Researcher: A phenylalanine on a strand, among residues from helices and loops, marks this site on a response regulator transcription factor from Cyanophyceae. The binder is a 66-residue minibinder.

The target sequence is MPQKLNEIIQVAVVEDDEQTRINLRVNLRAQDGIEVASEATNAQTGLVLLESIDVDVAVIDASLPDMDLAKFIRMARKVQANSYVTHSRILVLLTPEQRSLLTDAVAAGADGFCLKDAPIEQLAEAVRSTYRNGAYEDPHLTSLVESVPTAW

The starting design is SNEEKKELYLRLIDERIELIESGKYSEEEKSQLKNKIFMYLKIAKYYFGLSDESYEFIKNYTESLQ

Structure prediction before any mutation:
């Protein structure tokens, strides 16, 4: 059982689209035990945020206007080079068209991934699981891999 | 290449196993490291062709780590 009175998950959102960023902020703040502490509109300001503000989970839209996603994640790991388990967790939001980014993002250090259009309840669970369990896998992204034809 | 990516993921797994075996981490931290290994295993199997035998061996080994 989560202890929301003793622990509030501090979230940063990195998202360039204004409407999407507002929707993420409003919907996540409505969830018990989640606070959106800060926001960035691009990768460069996102890295400054992660270096200077202590957040528990960074929610990153895979569509960054100024930097490749895997490069952003590698740089985020460098600016937060603390012990393995005390740095911010990284949760990536992907569209189905962006599935090809998943394996490089995870290899770069992403802790979780979720469909960008997931129901709000699932996104909140993704945030909680990424923080508490250290990982989150959207089943729609992993189960779709099993249906891919074998390469000849 | 798929073989290079498989080897990368196996290295990521091995690194986390070494961290767990180091004795430096709490039970909660070790549990989080195990969850990361399970995620890497699924990716290596489903994207990069890790065999069912290797998958099950590594999964079972990871589950048994103290």
């Amino acid at each position: 059982m989560p202890q929301k009175l003793n622990e509030i998950i501090q979230v940063a959102v990195v998202e360039d689209d204004e409407q999407t960023r507002i929707n993420l902020r409003v919907n996540l703040r409505a969830q018990d035990g989640i606070e959106v502490a800060s926001e960035a509109t691009n990768a460069q300001t996102g890295l400054v945020l992660l270096e200077s503000i202590d957040v528990d989970v960074a929610v990153i839209d895979a569509s960054l206007p100024d930097m490749d996603l895997a490069k952003f994640i590698r740089m985020a790991r460098k600016v937060q080079a603390n012990s393995y388990v005390t740095h911010s967790r990284i949760l990536v939001l992907l569209t189905p068209e962006q599935r090809s980014l998943l394996t490089d993002a995870v290899a770069a250090g992403a802790d979780g991934f979720c469909l960008k259009d997931a129901p709000i309840e699932q996104l909140a669970e993704a945030v909680r699981s990424t923080y508490r369990n250290g990982a989150y896998e959207d089943p729609h992204l992993t189960s779709l891999v099993e249906s891919v034809p074998t390469a000849w | 290449s798929n073989e290079e990516k498989k080897e990368l993921y196996l290295r990521l797994i091995d690194e986390r196993i070494e961290l767990i075996e180091s004795g430096k981490y709490s039970e909660e931290e070790k549990s989080q490291l195990k969850n990361k290994i399970f995620m890497y295993l699924k990716i290596a199997k489903y994207y990069f062709g890790l065999s069912d035998e290797s998958y099950e061996f590594i999964k079972n080994y990871t589950e048994s780590l103290q």

How do they meet?

Modeller: All structures and binding effects here come from computation, and none is a laboratory measurement. The binder's first helix sets K5, Y9 and L12 against the target helix carrying T103, D104, V106 and A107. Its second helix reaches from target R89 and the loop around G134, past that phenylalanine, F113, and back to T103.

Researcher: What does E29→V do in the binder's second helix?

Modeller: Predicted binding is about the same. Glutamate and valine both rest against target V85, so this contact appears not to need a charge. The parent sequence, meaning the best design so far, stays as it is.

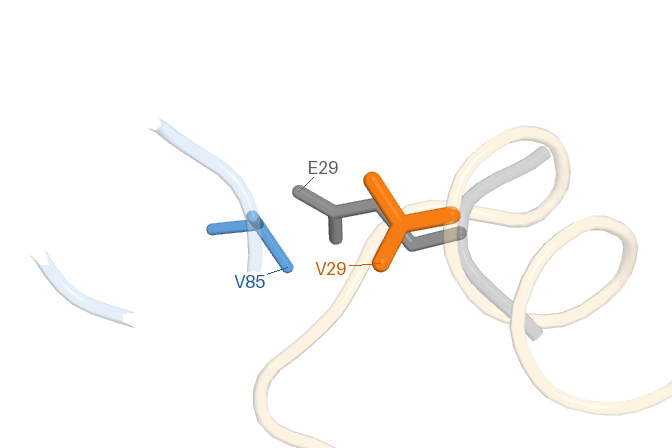
E29→V beside target V85, with the old side chain gray, the new one orange and target residues blue. Only one of the repeated predictions is pictured each time, with dashes for its possible hydrogen bonds; a bond that most other predictions lack is treated as absent in the text.

Researcher: And Q32→K, a turn further along?

Modeller: The modelled interface is no better or worse. Glutamine hydrogen-bonds to target R89 and the backbone of R132. Lysine bonds to the backbone of Y131 instead and still lies against N133 and G134, but brings a positive charge near R89, while binder K36 loses its packing on target D111. The new bond may offset those costs. Q32 stays.

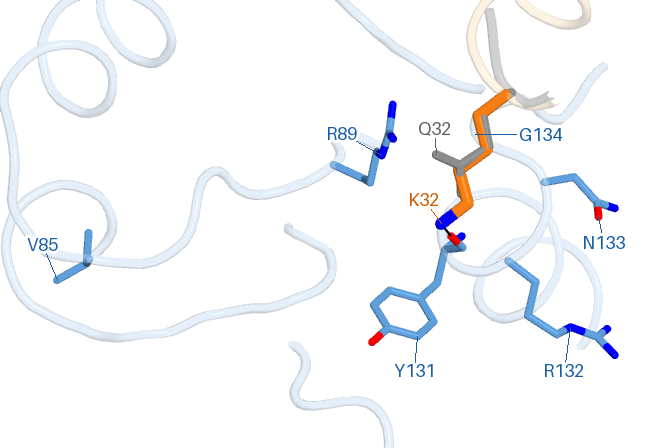
Q32→K with target V85, R89 and Y131 through G134.

Researcher: What about K42→R, later in that helix?

Modeller: It is predicted to bind better. Either residue packs on target E137 and forms a salt bridge with it, and binder Y46 now also touches target T142. Arginine's broad guanidinium group may suit the carboxylate better, though the contacts do not establish that. R42 enters the parent sequence.

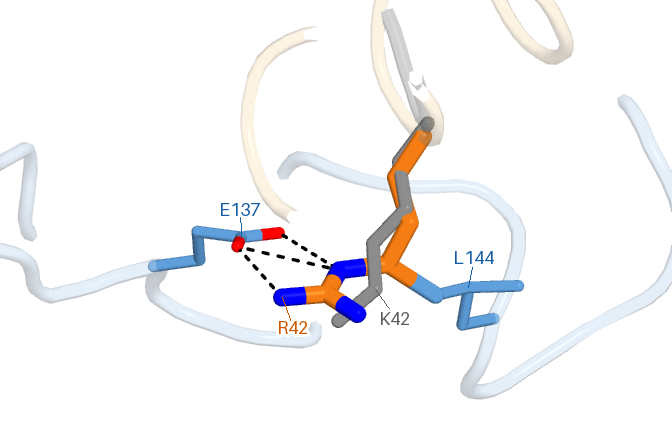
K42→R with target E137 and L144.

Researcher: How does L8→E fare in the first helix?

Modeller: There is no appreciable predicted change. Both side chains only graze target A107, which may be why the added charge matters so little. The edit is not kept.

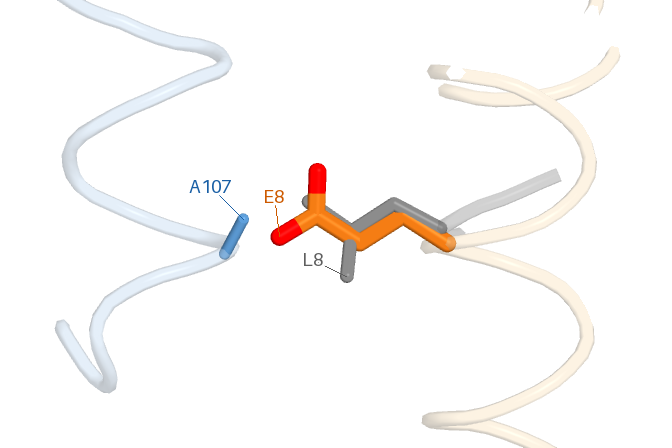
L8→E near target A107.

Researcher: Suppose Y9→E in the first helix comes with Q32→D and N35→W in the second?

Modeller: That is a large predicted loss, and the variant has no reliable placement on the target. In the parent sequence, Y9 packs on target V106 and A107, and all three residues hydrogen-bond to target backbone, N35 at N133. An acid replacing a ring, a shortened side chain or a bulky indole could each be responsible. None is retained.

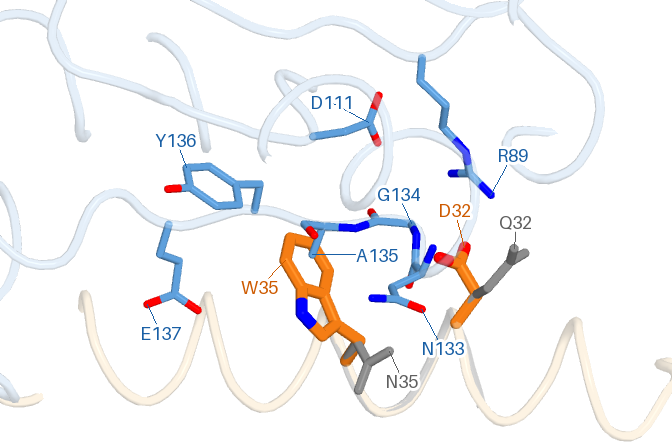
Q32→D and N35→W, drawn on the parent pose with target R89, D111 and N133 through E137.

Researcher: What of K5→L in the first helix, with E28→D and F38→T in the second?

Modeller: The modelled interface deteriorates, so these are dropped. Leucine cannot make K5's salt bridge to target D104. Binder Y9 also loses its hold on target A107, and binder I43 its contact with T103. Position 28 gives up a faint touch on target R132, while position 38 still just brushes E137. The salt bridge is a plausible cause, but it is not tested alone.

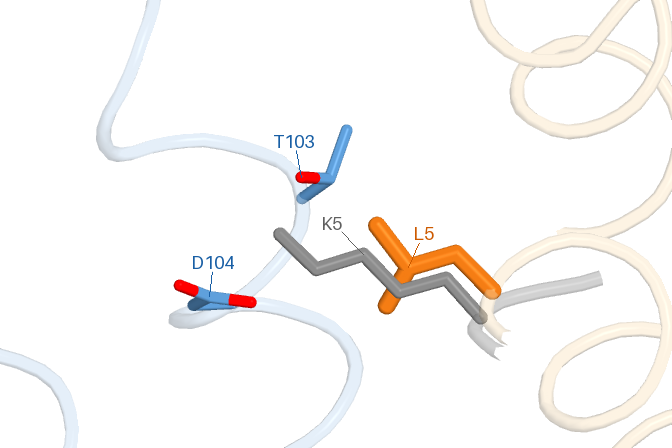
K5→L with target T103 and D104.

Researcher: And L8→Q together with K45→L and F48→L, late in the second helix?

Modeller: Together they are predicted to stabilize the complex, and all join the parent sequence. Q8 still skims target A107, position 45 has no lasting target contact either way, and L48 packs on T103 as the phenylalanine does. Binder K5 gains a hydrogen bond to T103, but Y9 loses its bond to the A107 backbone, and K36 and I43 lose packing on D111 and T103 respectively. These shifts do not clearly explain the gain or single out an edit.

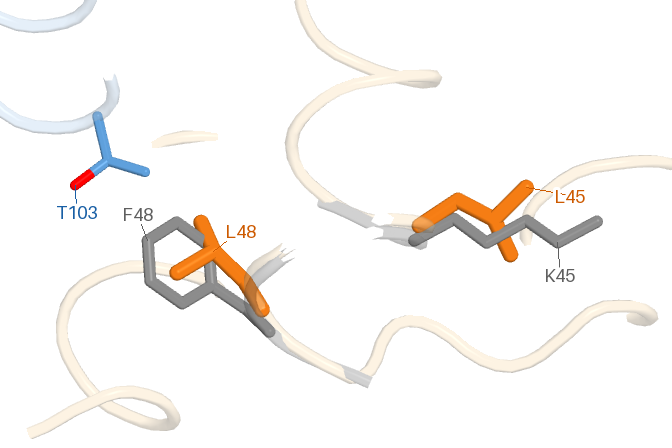
F48→L and K45→L with target T103.

Researcher: What happens with K24→L, in the loop between those helices?

Modeller: Predicted binding holds level, and K24 remains. Neither residue makes steady contact with the target. Elsewhere, binder K36 regains packing on target D111 while I43 loses it on L102.

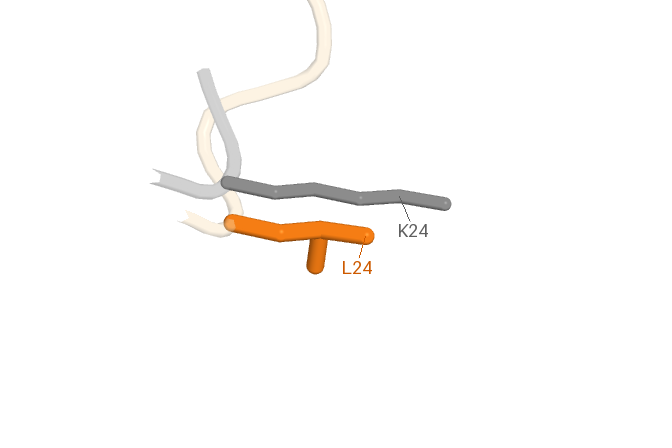
K24→L, with no target residue close enough to be drawn.

Researcher: How about Y40→E, midway along the second helix?

Modeller: It is predicted to destabilize the complex severely and is discarded. Tyrosine packs on target V106, whereas the glutamate variant finds no dependable binding position. The likely problem is trading a ring that covers a nonpolar surface for a carboxylate that prefers water.

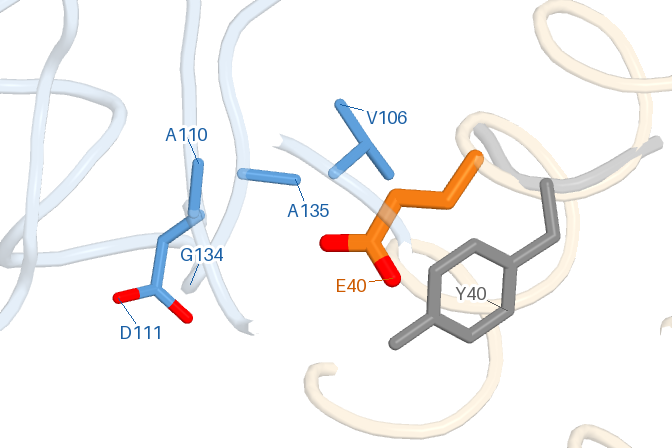
Y40→E, drawn on the parent pose with target V106, A110, D111, G134 and A135.

Researcher: Back at position 32, what does Q32→V give?

Modeller: A steep predicted loss, with no convincing model of the complex, so Q32 stays. Short, branched valine cannot make glutamine's side-chain hydrogen bonds to target R89 and the R132 backbone. Since lysine is tolerated, the position seems to need length and a polar tip that can reach the target's backbone.

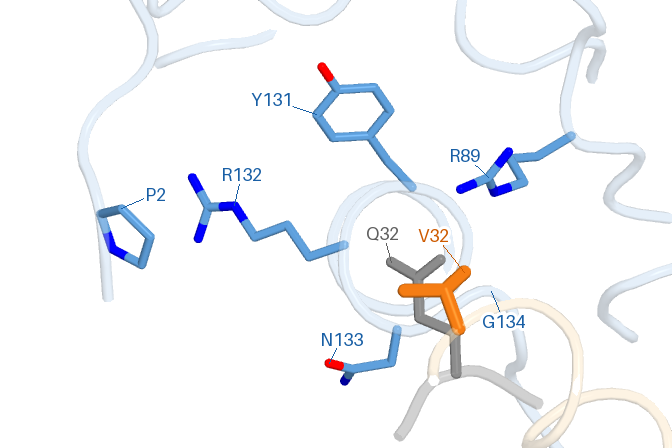
Q32→V with target P2, R89 and Y131 through G134.

Researcher: And Y9→Q on its own?

Modeller: This variant is predicted to bind far worse and is set aside. Y9 hydrogen-bonds to the backbone of target T103 and packs on T103, V106 and A107, while with glutamine the binder cannot be placed with confidence. Glutamine can form hydrogen bonds too, so the ring's reach and broad face are probably what is missing.

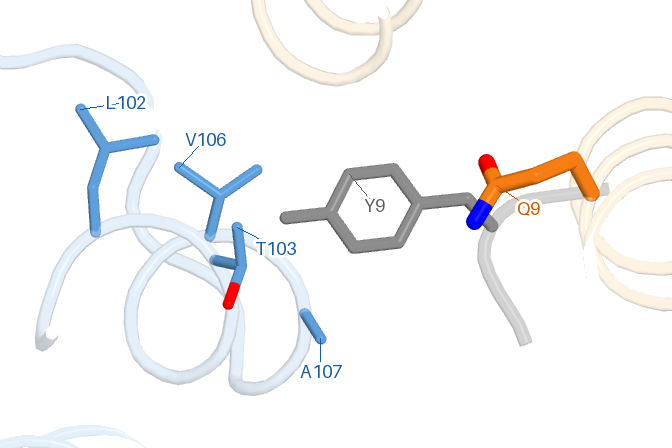
Y9→Q, drawn on the parent pose with target L102, T103, V106 and A107.

Researcher: What if Q32→K is combined with N35→R and R42→Y?

Modeller: The modelled interface deteriorates sharply, leaving no trustworthy pose, and nothing carries forward. Q32→K alone is neutral in an earlier parent sequence, which points toward the other edits or the combination. Tyrosine cannot keep R42's salt bridge to target E137, and arginine replaces the compact N35 that bonds to the N133 backbone, perhaps crowding positive charge near target R89.

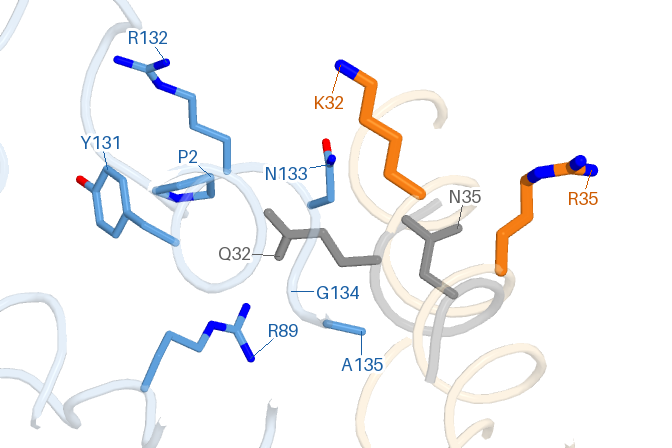
Q32→K and N35→R, drawn on the parent pose with target P2, R89 and Y131 through A135.

Researcher: How do L12→M in the first helix and Y46→V in the second fare?

Modeller: The pair is predicted to boost binding, and both enter the parent sequence. Methionine packs on target A107 as leucine does. Valine keeps tyrosine's contact with target T142 but gives up L144. Binder K36 gains a hydrogen bond to the backbone of target G134, while Y9 loses packing on A107. Smaller or more flexible side chains may let the helices settle closer, but neither edit can be credited separately.

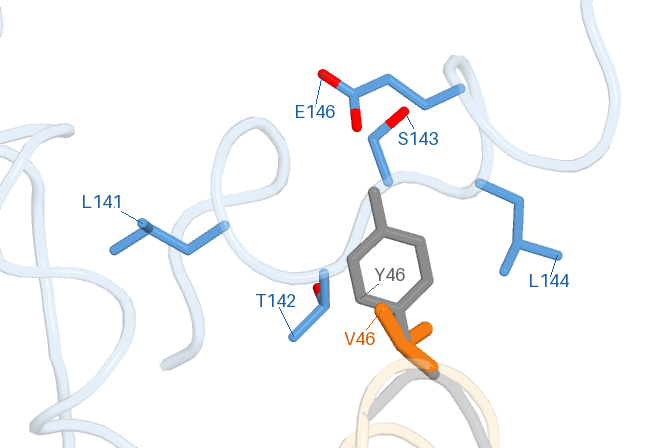
Y46→V with target L141 through L144 and E146.

Researcher: What about K36→Q with R42→Y, both in the second helix?

Modeller: They are predicted to diminish binding greatly, and neither is kept. K36, despite lying near positive target R89, makes a salt bridge to D111 and bonds to the G134 backbone, and glutamine only brushes these residues. Y42 packs on target T142 in place of bridging to E137, and binder Y47 loses contact with target R99. Leaving the target's acids unpaired probably explains the loss, though each edit's share is unknown.

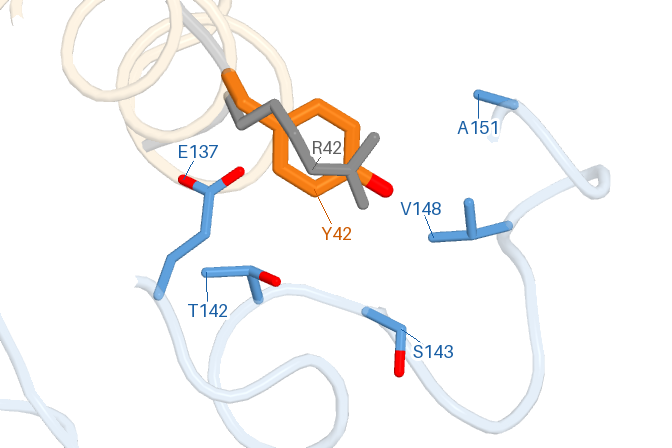
R42→Y with target E137, T142, S143, V148 and A151.

Researcher: And Y9→W, M12→E and N35→Q together?

Modeller: Predicted binding is much worse, so the parent sequence stands. Tryptophan packs on target T103, V106 and A107 but lacks tyrosine's bond to the T103 backbone. E12 loses methionine's contact with A107, and the longer Q35 merely grazes N133 and A135, without asparagine's backbone bond. Any of these losses could contribute.

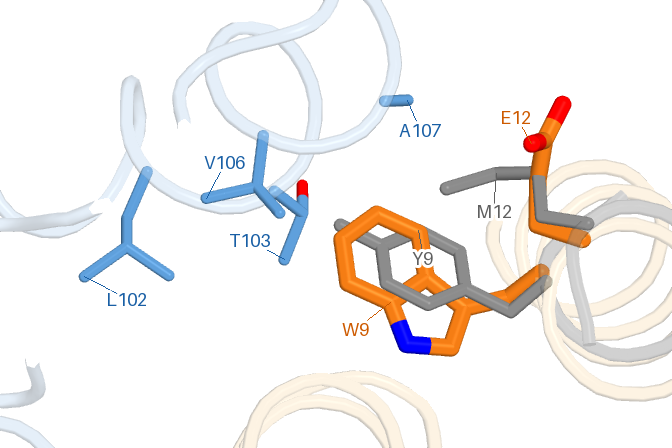
Y9→W and M12→E with target L102, T103, V106 and A107.

Researcher: What comes of E28→D, N35→K and Y47→N, all in the second helix?

Modeller: A large predicted loss, with no well-defined complex, and the edits are not adopted. E28 has no steady target contact to lose, but N35 bonds to the N133 backbone. Y47 packs among target R99, L102, T103 and L141 and bonds to the L141 backbone, a space that asparagine seems too small to fill. That makes Y47→N a suspect, though N35→K may matter too.

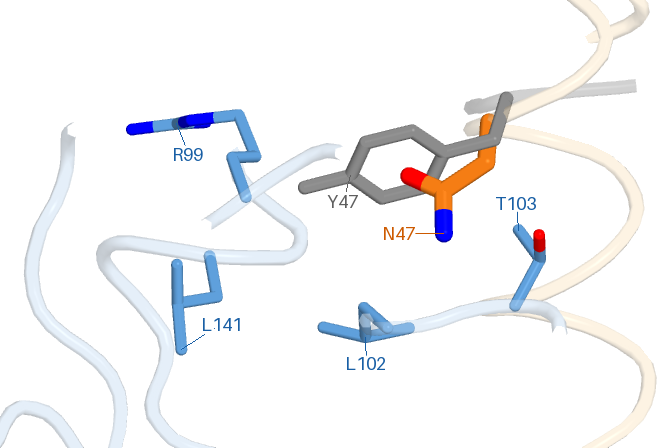
Y47→N, drawn on the parent pose with target R99, L102, T103 and L141.

Researcher: Which design is best overall?

Modeller: The one carrying L8→Q, L12→M, K42→R, K45→L, Y46→V and F48→L. It is predicted to bind far better than the starting design, with a confidently modelled interface.

Its sequence is SNEEKKEQYLRMIDERIELIESGKYSEEEKSQLKNKIFMYLRIALVYLGLSDESYEFIKNYTESLQ

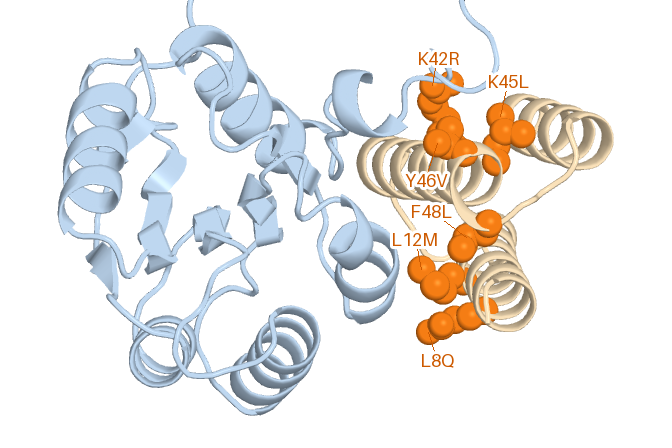
The whole final complex, with the target pale blue, the binder pale orange and side chains that differ from the start as orange spheres.

Researcher: So what does this target want from a binder?

Modeller: The predictions favor binder tyrosines at 9 and 40 against the target helix bearing T103 and V106, and a long side chain with a polar tip at 32, near target R89 and R132. Single edits support each of these, as they do arginine over lysine at 42, opposite target E137.

With less certainty, because the evidence comes from combined edits, they favor binder K5 facing target D104, K36 facing D111, N35 at the N133 backbone and Y47 beside L102 and L141. Nonpolar M12, V46 and L48 suit the target's A107, T142 and T103 respectively. Binder M39 and I43 cover target F113 but are never varied, while positions 8, 24 and 29 tolerate the changes tried.

The predictions argue against replacing the binder's tyrosines at 9, 40 and 47 with smaller polar or acidic residues, shortening position 32, or removing the positive charges that meet the target's acids.